Interviewer: What is the target?

Designer: It is a Pseudomonas protein containing a transcription factor zinc-finger domain, and our sequence may be just one domain of it. The site consists mainly of helices and a loop between them, with both hydrophobic and acidic side chains.

Interviewer: The target sequence is: MRCFICGDDAWLISKTGTYAACDCRTCGLYRVEGGWFQGIAAPVPADDFRAFLQLQREESPDDTPVISSESAKSLFALSQLNTSQAI

The starting binder, an antibody Fv, is: VH: EVQLVESGGGLVKPGGSLRLSCAASGFTISLFNMHWVRQTPEKRLEWVATIKPTGNKKYFPDSVKGRFTISRDNAKNSLYLQMNSLRAEDTAVYYCARGGGLANLRSLFSVSVWGQGTTVTVSS VL: DIVMTQTPLSLSVTPGQPASISCKSSQRVRLFNGKDRLNWYLQKPGQSPQLLIYYASNRASGVPDRFSGSGSGTDFTLKISRVEAEDVGVYYCMQRRGASWTFGGGTKVEIK

The two are predicted to dock like this:
């Protein structure tokens, strides 16, 4: 399957409804929830998503990090702010 | 500027309850584990609670487990600590804190942030 | 529970001289990936704690290179190569190998 973050080849570990677990060589093991990853029209800002995964691994090393719809929305918004000049 | 501001501290009798609030500005809390840490009058630091970004997991030391509850309202950019069955040993300055400390993360993720604290006194 | 023991309880240092603070844990604070989950914090007078060192030896962003962390397993040291007036405060070590956090008792650093 394609990694939800970077689009590289990855292993789908599980998928149920609006939940999926992915093991990507580049992005590592992570989970997605809330269906945000289905039918994405815009490119995922992979660096911001990976930074979030790394922070979660540092803060909670015993847990698989999860990207919820709320987290994804915040990461997309952060990406827009970081890449935009003042308009 | 990134800030955390605690409020809701005060004087309360043993067995009482108190709810602390933490308002974040300059960033959104939705991406972060959020924490409460307290400092006793003897200047010891004690971890009190952790909540994950979605609120799906919460962690407490045995000293407060069952008495304290942590919650977050990401839409209001706020963190809360509900303290019940308060004891004299709960007397402390309570800080809310954001995780961080990795030098090479984007500015949002790179800084550990602590509030200024709110004082809770549990006394007869 | 992991107990963190800091020594000394206080230091009085002549400006420009080195300082050294010890932190010992009752159990190893090492993750299976080989990293020691040990942080150092400084609380300056009237301020909240601030992170100095993470993973035992990595300086946090903006921390001067006169601060260095070392040690592994159960024995850790924070060194200040030349103490300055702005370094006054209470230093804490902290472990977070698992979900829980445990702080050392603190070391007060003062200028002579």
């Amino acid at each position: 399957m394609r990694c939800f973050i970077c689009g590289d080849d990855a292993w789908l570990i599980s998928k149920t409804g609006t939940y999926a677990a992915c093991d990507c060589r580049t992005c590592g093991l992570y989970r997605v929830e809330g269906g945000w990853f289905q039918g994405i029209a815009a490119p995922v800002p992979a660096d911001d998503f990976r930074a979030f995964l790394q922070l979660q691994r540092e803060e909670s090393p015993d847990d698989t990090p999860v990207i919820s719809s709320e987290s994804a929305k915040s990461l997309f918004a952060l990406s827009q702010l970081n890449t935009s000049q003042a308009i | 500027e990134v800030q955390l501001v605690e409020s809701g501290g005060g004087l309360v009798k043993p067995g009482g309850s108190l709810r602390l609030s933490c308002a974040a500005s300059g960033f959104t809390i939705s991406l972060f584990n959020m924490h409460w840490v307290r400092q006793t009058p003897e200047k010891r630091l004690e971890w009190v609670a952790t909540i994950k970004p979605t609120g799906n997991k919460k962690y407490f030391p045995d000293s407060v487990k069952g008495r304290f509850t942590i919650s977050r309202d990401n839409a209001k950019n706020s963190l809360y600590l509900q303290m019940n069955s308060l004891r004299a040993e709960d007397t402390a300055v309570y800080y809310c804190a954001r995780g961080g400390g990795l030098a090479n993360l984007r500015s949002l993720f790179s800084v550990s942030v602590w509030g200024q604290g709110t004082t809770v006194t549990v006394s007869s | 529970d992991i107990v963190m023991t800091q020594t000394p309880l206080s230091l009085s240092v002549t400006p420009g001289q080195p300082a050294s603070i010890s932190c010992k844990s009752s159990q190893r604070v090492r993750l299976f990936n080989g990293k020691d989950r040990l942080n150092w914090y400084l609380q300056k007078p009237g301020q909240s704690p601030q992170l100095l060192i993470y993973y035992a030896s990595n300086r946090a962003s903006g921390v001067p290179d006169r601060f260095s962390g070392s040690g592994s397993g159960t024995d850790f040291t924070l060194k200040i190569s030349r103490v300055e007036a702005e370094d006054v405060g209470v230093y804490y070590c902290m472990q977070r190998r698992g979900a829980s956090w445990t702080f050392g008792g603190g070391t007060k650093v003062e200028i002579k």

Designer: Residues are numbered sequentially along each chain, with no antibody numbering scheme. Every structure, and every verdict on whether binding rises, falls or holds, is computed rather than measured. Each round is compared with the incumbent, the best design so far.

Interviewer: Heavy-chain L31, in CDR-H1, rests against target F52, S71, S74 and L75. Tell me if L31->T compromises predicted binding.

Designer: Yes, severely, and the start remains the incumbent. The variant has no reliable modelled placement on the target. Threonine is probably too short and polar to cover the hydrophobic patch that leucine reaches.

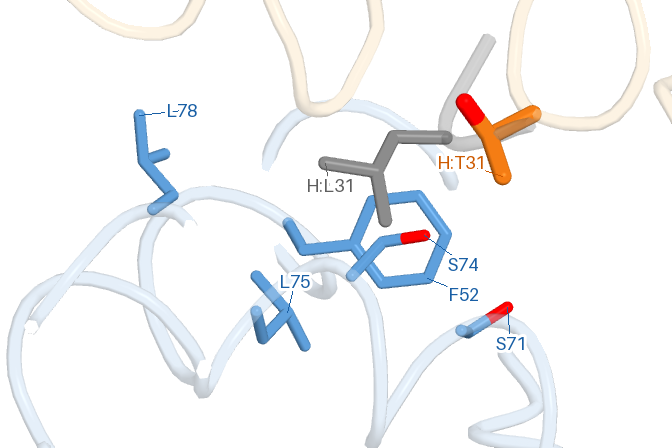
Heavy-chain L31->T, with the old side chain in gray, the new one in orange, and target F52, S71, S74 and L75 in blue. Throughout, dashed lines are the polar contacts of just the one model drawn; the text counts only contacts that most of the models share.

Interviewer: Heavy-chain K52, in CDR-H2, forms a salt bridge with target D63. With K52->R, would you expect a stronger or weaker binder?

Designer: Stronger, by prediction, so it becomes the incumbent. Arginine lies against target D63 and hydrogen-bonds to Q56 and the backbone of T64. It keeps the positive charge, and its broad guanidinium group likely reaches partners that lysine cannot.

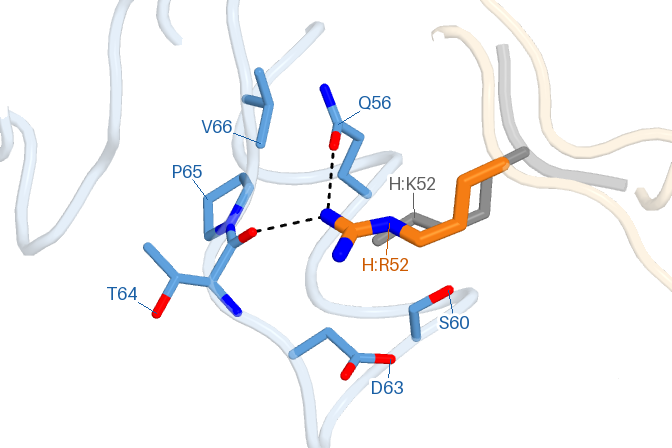
Heavy-chain K52->R beside target Q56, D63 and T64.

Interviewer: Heavy-chain R106, in CDR-H3, pairs with the charge of target D48 and leans on L78. Is the R106->Y variant predicted to bind worse than the incumbent?

Designer: Yes, it comes out worse, so arginine stays. Tyrosine touches target A51, but the salt bridge is gone, and heavy-chain F109 loses contact with target F52. The ring apparently cannot make up for the missing charge pair.

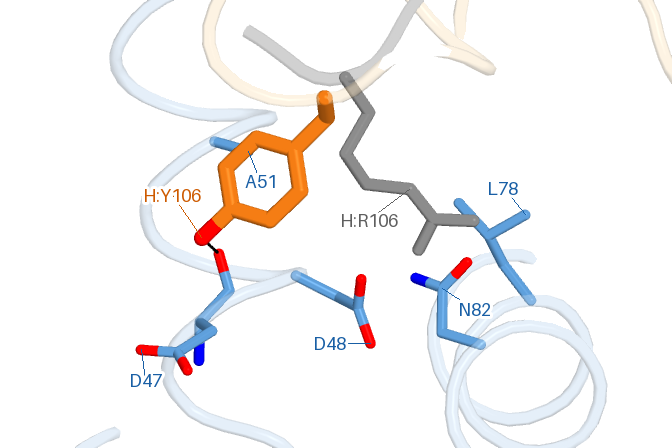
Heavy-chain R106->Y with target D48, A51 and L78.

Interviewer: This round combines heavy-chain T54->D in CDR-H2, heavy-chain G99->H in CDR-H3 and light-chain R96->K in CDR-L3. The threonine grazes target E33, V66 and S68, the glycine grazes target E59, and the arginine hydrogen-bonds to that glutamate's backbone. How does the variant stack up against the incumbent?

Designer: Ahead of it on predicted binding, and all three substitutions carry forward. The histidine sits against target E59 and the lysine forms a salt bridge with it, while the aspartate lies near the like charge of target E33. Better engagement of E59 may outweigh that repulsion, but no substitution can be credited individually.

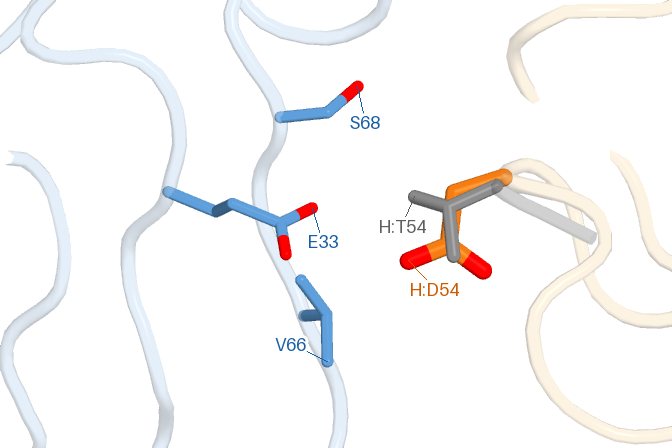
Heavy-chain T54->D near target E33, V66 and S68.

Interviewer: Heavy-chain T28, in CDR-H1, has no consistent contact with the target. Tell me if T28->Y compromises modelled binding.

Designer: No, predicted binding is about the same, and the incumbent stands. Tyrosine reaches target S74 and A77, while other contacts come and go, including a loss of packing by heavy-chain Y59. The gains and losses may simply cancel.

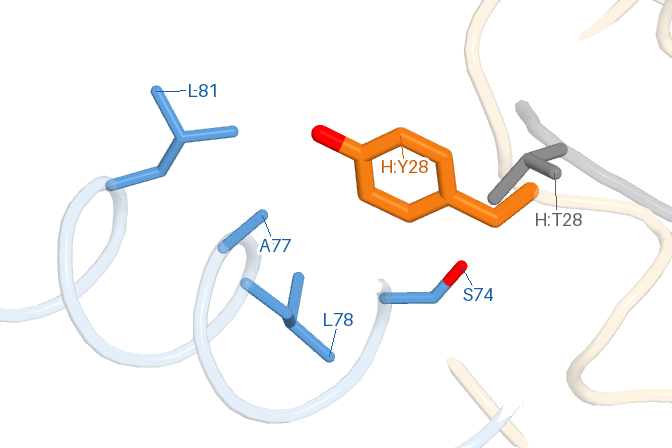
Heavy-chain T28->Y alongside target S74, A77, L78 and L81.

Interviewer: Heavy-chain Y59, in CDR-H2, lies against target S60 and D63 and hydrogen-bonds to the latter. Would Y59->A give a stronger or weaker predicted binder?

Designer: A much weaker one in the prediction, so tyrosine is kept. Alanine makes no lasting contact with the target. A methyl group presumably cannot replace the ring's reach to this loop or the hydroxyl's bond to its aspartate.

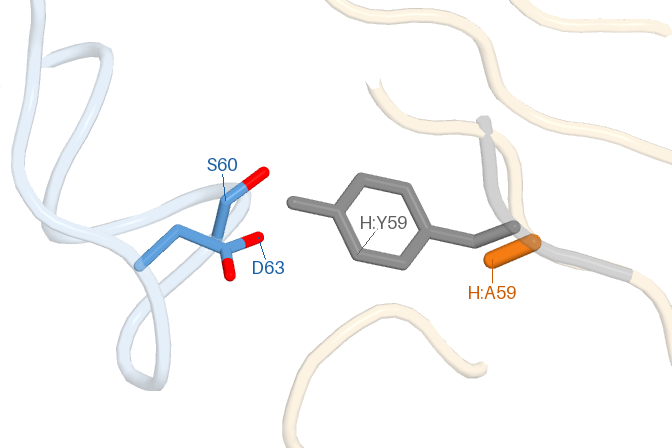
Heavy-chain Y59->A with target S60 and D63.

Interviewer: In the incumbent, heavy-chain R52 hydrogen-bonds to the backbone of target T64. Is the R52->I variant expected to be worse at binding?

Designer: Yes, it is predicted to be far worse, and it is dropped. Isoleucine only brushes target S60, and the hydrogen bond from heavy-chain H35 to target E59 also disappears. Since both lysine and arginine engage the acidic loop, this position seems to need a long, positive hydrogen-bond donor.

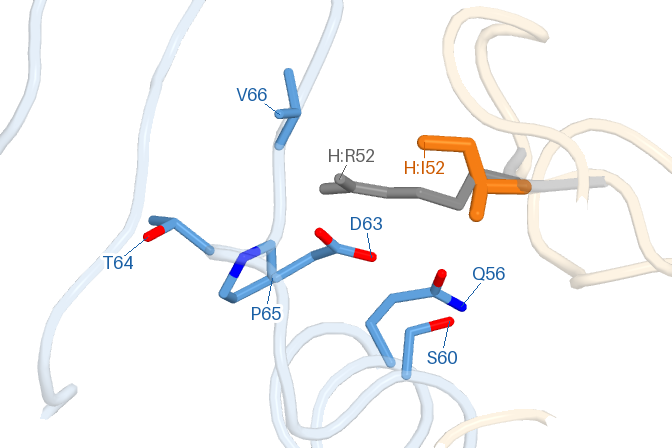
Heavy-chain R52->I beside target S60, D63 and T64.

Interviewer: Heavy-chain L31 still sits among target F52, S71, S74 and L75. How does L31->S compare with the incumbent?

Designer: It falls far behind on computed binding, so leucine stays. The complex is too uncertain for its contacts to be read. Serine and threonine fare alike, which suggests that a small hydroxyl-bearing side chain cannot stand in for hydrophobic bulk here.

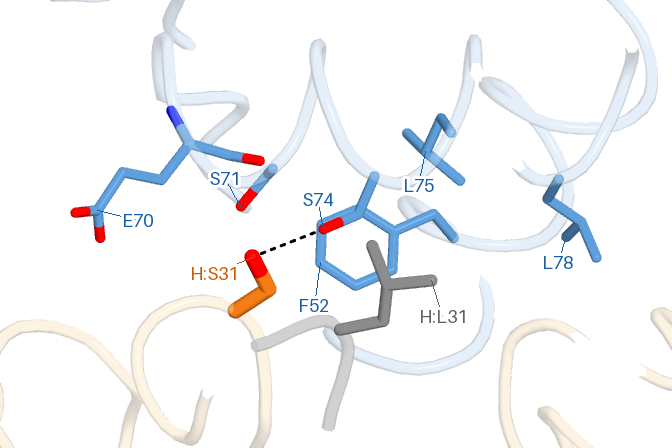
Heavy-chain L31->S with target F52, S71, S74 and L75.

Interviewer: Now take heavy-chain P53->L and Y59->K, both in CDR-H2, with light-chain G98->N in CDR-L3. The proline contacts target F52 and Q56, the tyrosine holds target S60 and D63, and the glycine skims target E59, P61 and D62. Does the combination compromise predicted binding?

Designer: Yes, it does, and none of it is kept. Leucine retains proline's partners, but neither lysine nor asparagine settles on the target, and heavy-chain R52 trades its bond to target T64 for a salt bridge with D63. Losing the tyrosine is a plausible cause, given the alanine result, though this round cannot separate the substitutions.

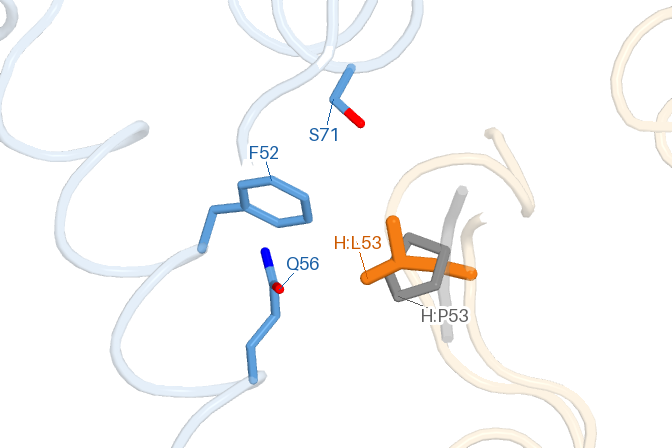
Heavy-chain P53->L near target F52, Q56 and S71.

Interviewer: Light-chain N33, in CDR-L1, makes only glancing contact with target Q54. If N33->R were made, would you expect stronger or weaker binding?

Designer: Stronger, as computed, and this is the new incumbent. Arginine also just grazes target Q54, so its own contacts don't explain the gain. Elsewhere, heavy-chain L102 and F109 pick up target L55, and heavy-chain L105 picks up target D47. Extra positive charge near an acidic surface may help.

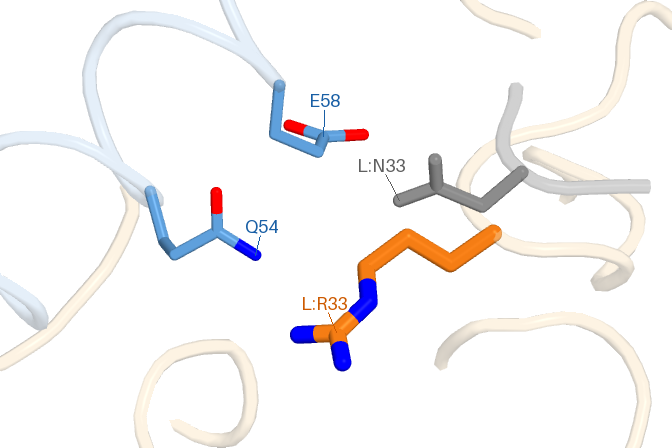
Light-chain N33->R beside target Q54 and E58.

Interviewer: Light-chain R37, also in CDR-L1, forms a salt bridge with target E58 and hydrogen-bonds to its backbone. Is R37->Y a worse binder in the predictions?

Designer: Yes, it is worse, and the incumbent holds. Tyrosine scarcely meets target E58 and E59, and light-chain K96 loses its salt bridges to both. Light-chain R30 gains one with target D62, but that apparently does not compensate for the charge pairing lost at the glutamates.

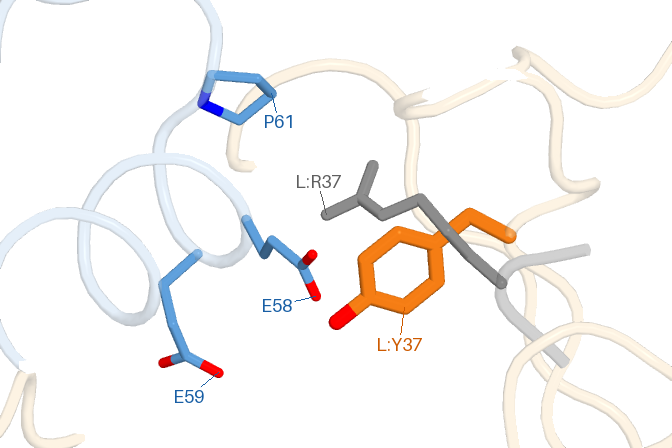
Light-chain R37->Y with target E58, E59 and P61.

Interviewer: Consider heavy-chain H35->Y in CDR-H1, heavy-chain L108->F in CDR-H3 and light-chain R37->G together. The histidine hydrogen-bonds to target E59, the leucine rests on target A51, and the arginine holds target E58. Where does this variant stand against the incumbent?

Designer: Far behind on predicted binding, so it is set aside. No dependable arrangement of the complex emerges. Removing the arginine probably contributes, as replacing it alone is unfavorable, and the larger rings might crowd the interface, but the blame cannot be divided.

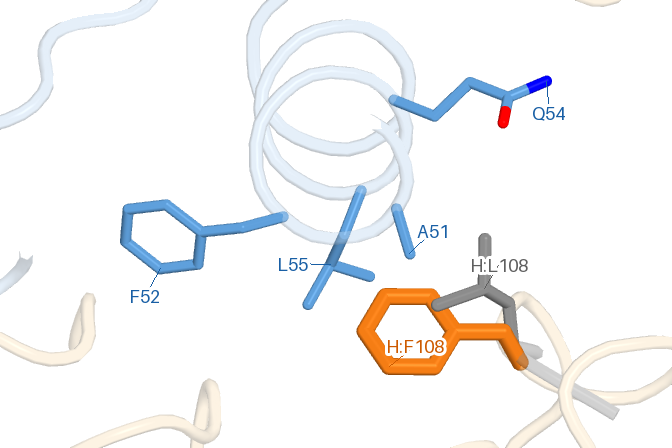
Heavy-chain L108->F near target A51, F52, Q54 and L55.

Interviewer: Light-chain G98 lies just within reach of target E59, P61 and D62. Tell me if G98->K alone compromises computed binding.

Designer: Yes, greatly, and glycine stays. Lysine lies against target D62 and little else is lost beyond the contact of heavy-chain L105 with target D47, so the contacts don't account for so large a drop. The binder loop may need glycine's backbone freedom, which would also fit the variant carrying asparagine here.

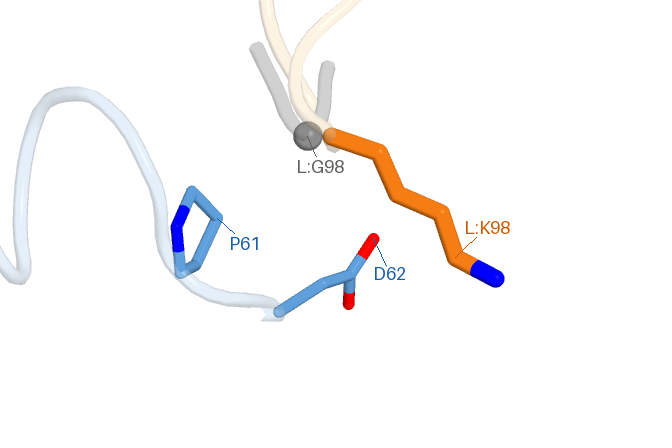
Light-chain G98->K beside target P61 and D62.

Interviewer: Heavy-chain G100, in CDR-H3, lightly touches target L55. Would you predict G100->D to be a stronger or weaker binder?

Designer: Much weaker, as modelled, and it is not kept. Aspartate finds no stable partner, and the binder shifts on the target. Heavy-chain L31 leaves target F52 and S71, and heavy-chain S30 loses its hydrogen bond to target S74. A carboxylate is probably hard to accommodate beside a leucine on an already acidic surface.

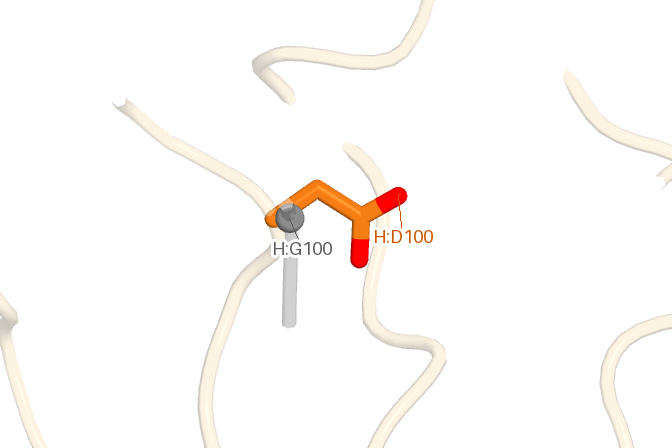
Heavy-chain G100->D, with the old binder laid onto the new pose.

Interviewer: Heavy-chain F109, in CDR-H3, presses against target L55 and E58. Is F109->W predicted to bind worse than the incumbent?

Designer: No, it is roughly equivalent, and phenylalanine remains. Tryptophan keeps those partners and adds target Q54, while heavy-chain L105 loses target A51. Either aromatic seems to cover this surface adequately.

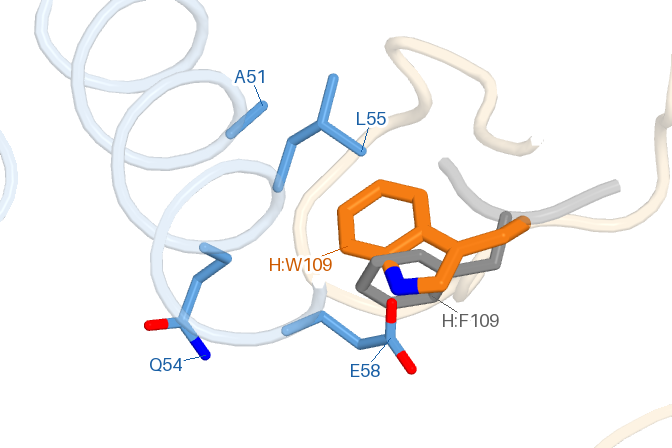
Heavy-chain F109->W with target A51, Q54, L55 and E58.

Interviewer: Which design is best overall?

Designer: The one carrying heavy-chain K52->R, T54->D and G99->H with light-chain N33->R and R96->K. It is predicted to bind far better than the start, and its interface is modelled with confidence.

Its sequence is: VH: EVQLVESGGGLVKPGGSLRLSCAASGFTISLFNMHWVRQTPEKRLEWVATIRPDGNKKYFPDSVKGRFTISRDNAKNSLYLQMNSLRAEDTAVYYCARHGGLANLRSLFSVSVWGQGTTVTVSS VL: DIVMTQTPLSLSVTPGQPASISCKSSQRVRLFRGKDRLNWYLQKPGQSPQLLIYYASNRASGVPDRFSGSGSGTDFTLKISRVEAEDVGVYYCMQKRGASWTFGGGTKVEIK

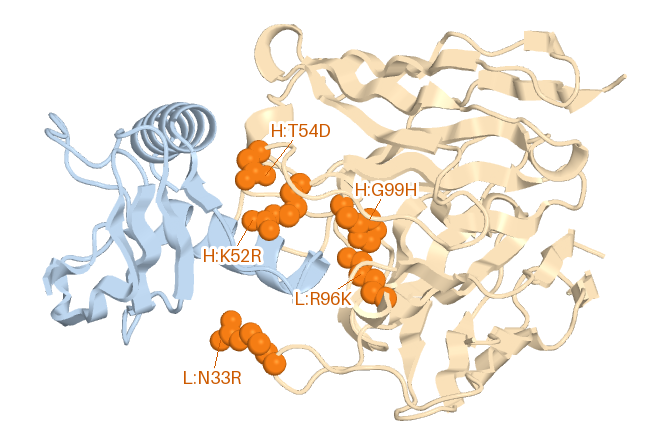
The whole final complex, with the target in pale blue, the binder in pale orange and the side chains that differ from the start as orange spheres.

Interviewer: What does this target want from a binder?

Designer: On the helices, the predictions favor hydrophobic cover: leucine at heavy-chain 31 against target F52 and L75, and an aromatic at heavy-chain 109 against target L55. Heavy-chain L102, L105 and L108 add packing around target A51.

Along the target loop, they favor long hydrogen-bond donors, with heavy-chain R52 reaching the backbone of target T64 and heavy-chain Y59 reaching target D63. They also favor well-placed positive charge: light-chain R37 at target E58, and arginine at heavy-chain 106 and light-chain 33. Light-chain K96 pairs with target E58 and E59, though its benefit is seen only in combination.

They argue against small polar residues at heavy-chain 31, shortening heavy-chain 52 or 59, and exchanging salt-bridging arginines for tyrosine. They also favor keeping glycine at heavy-chain 100 and light-chain 98, the latter showing that a nearby acid is not reason enough to add a lysine.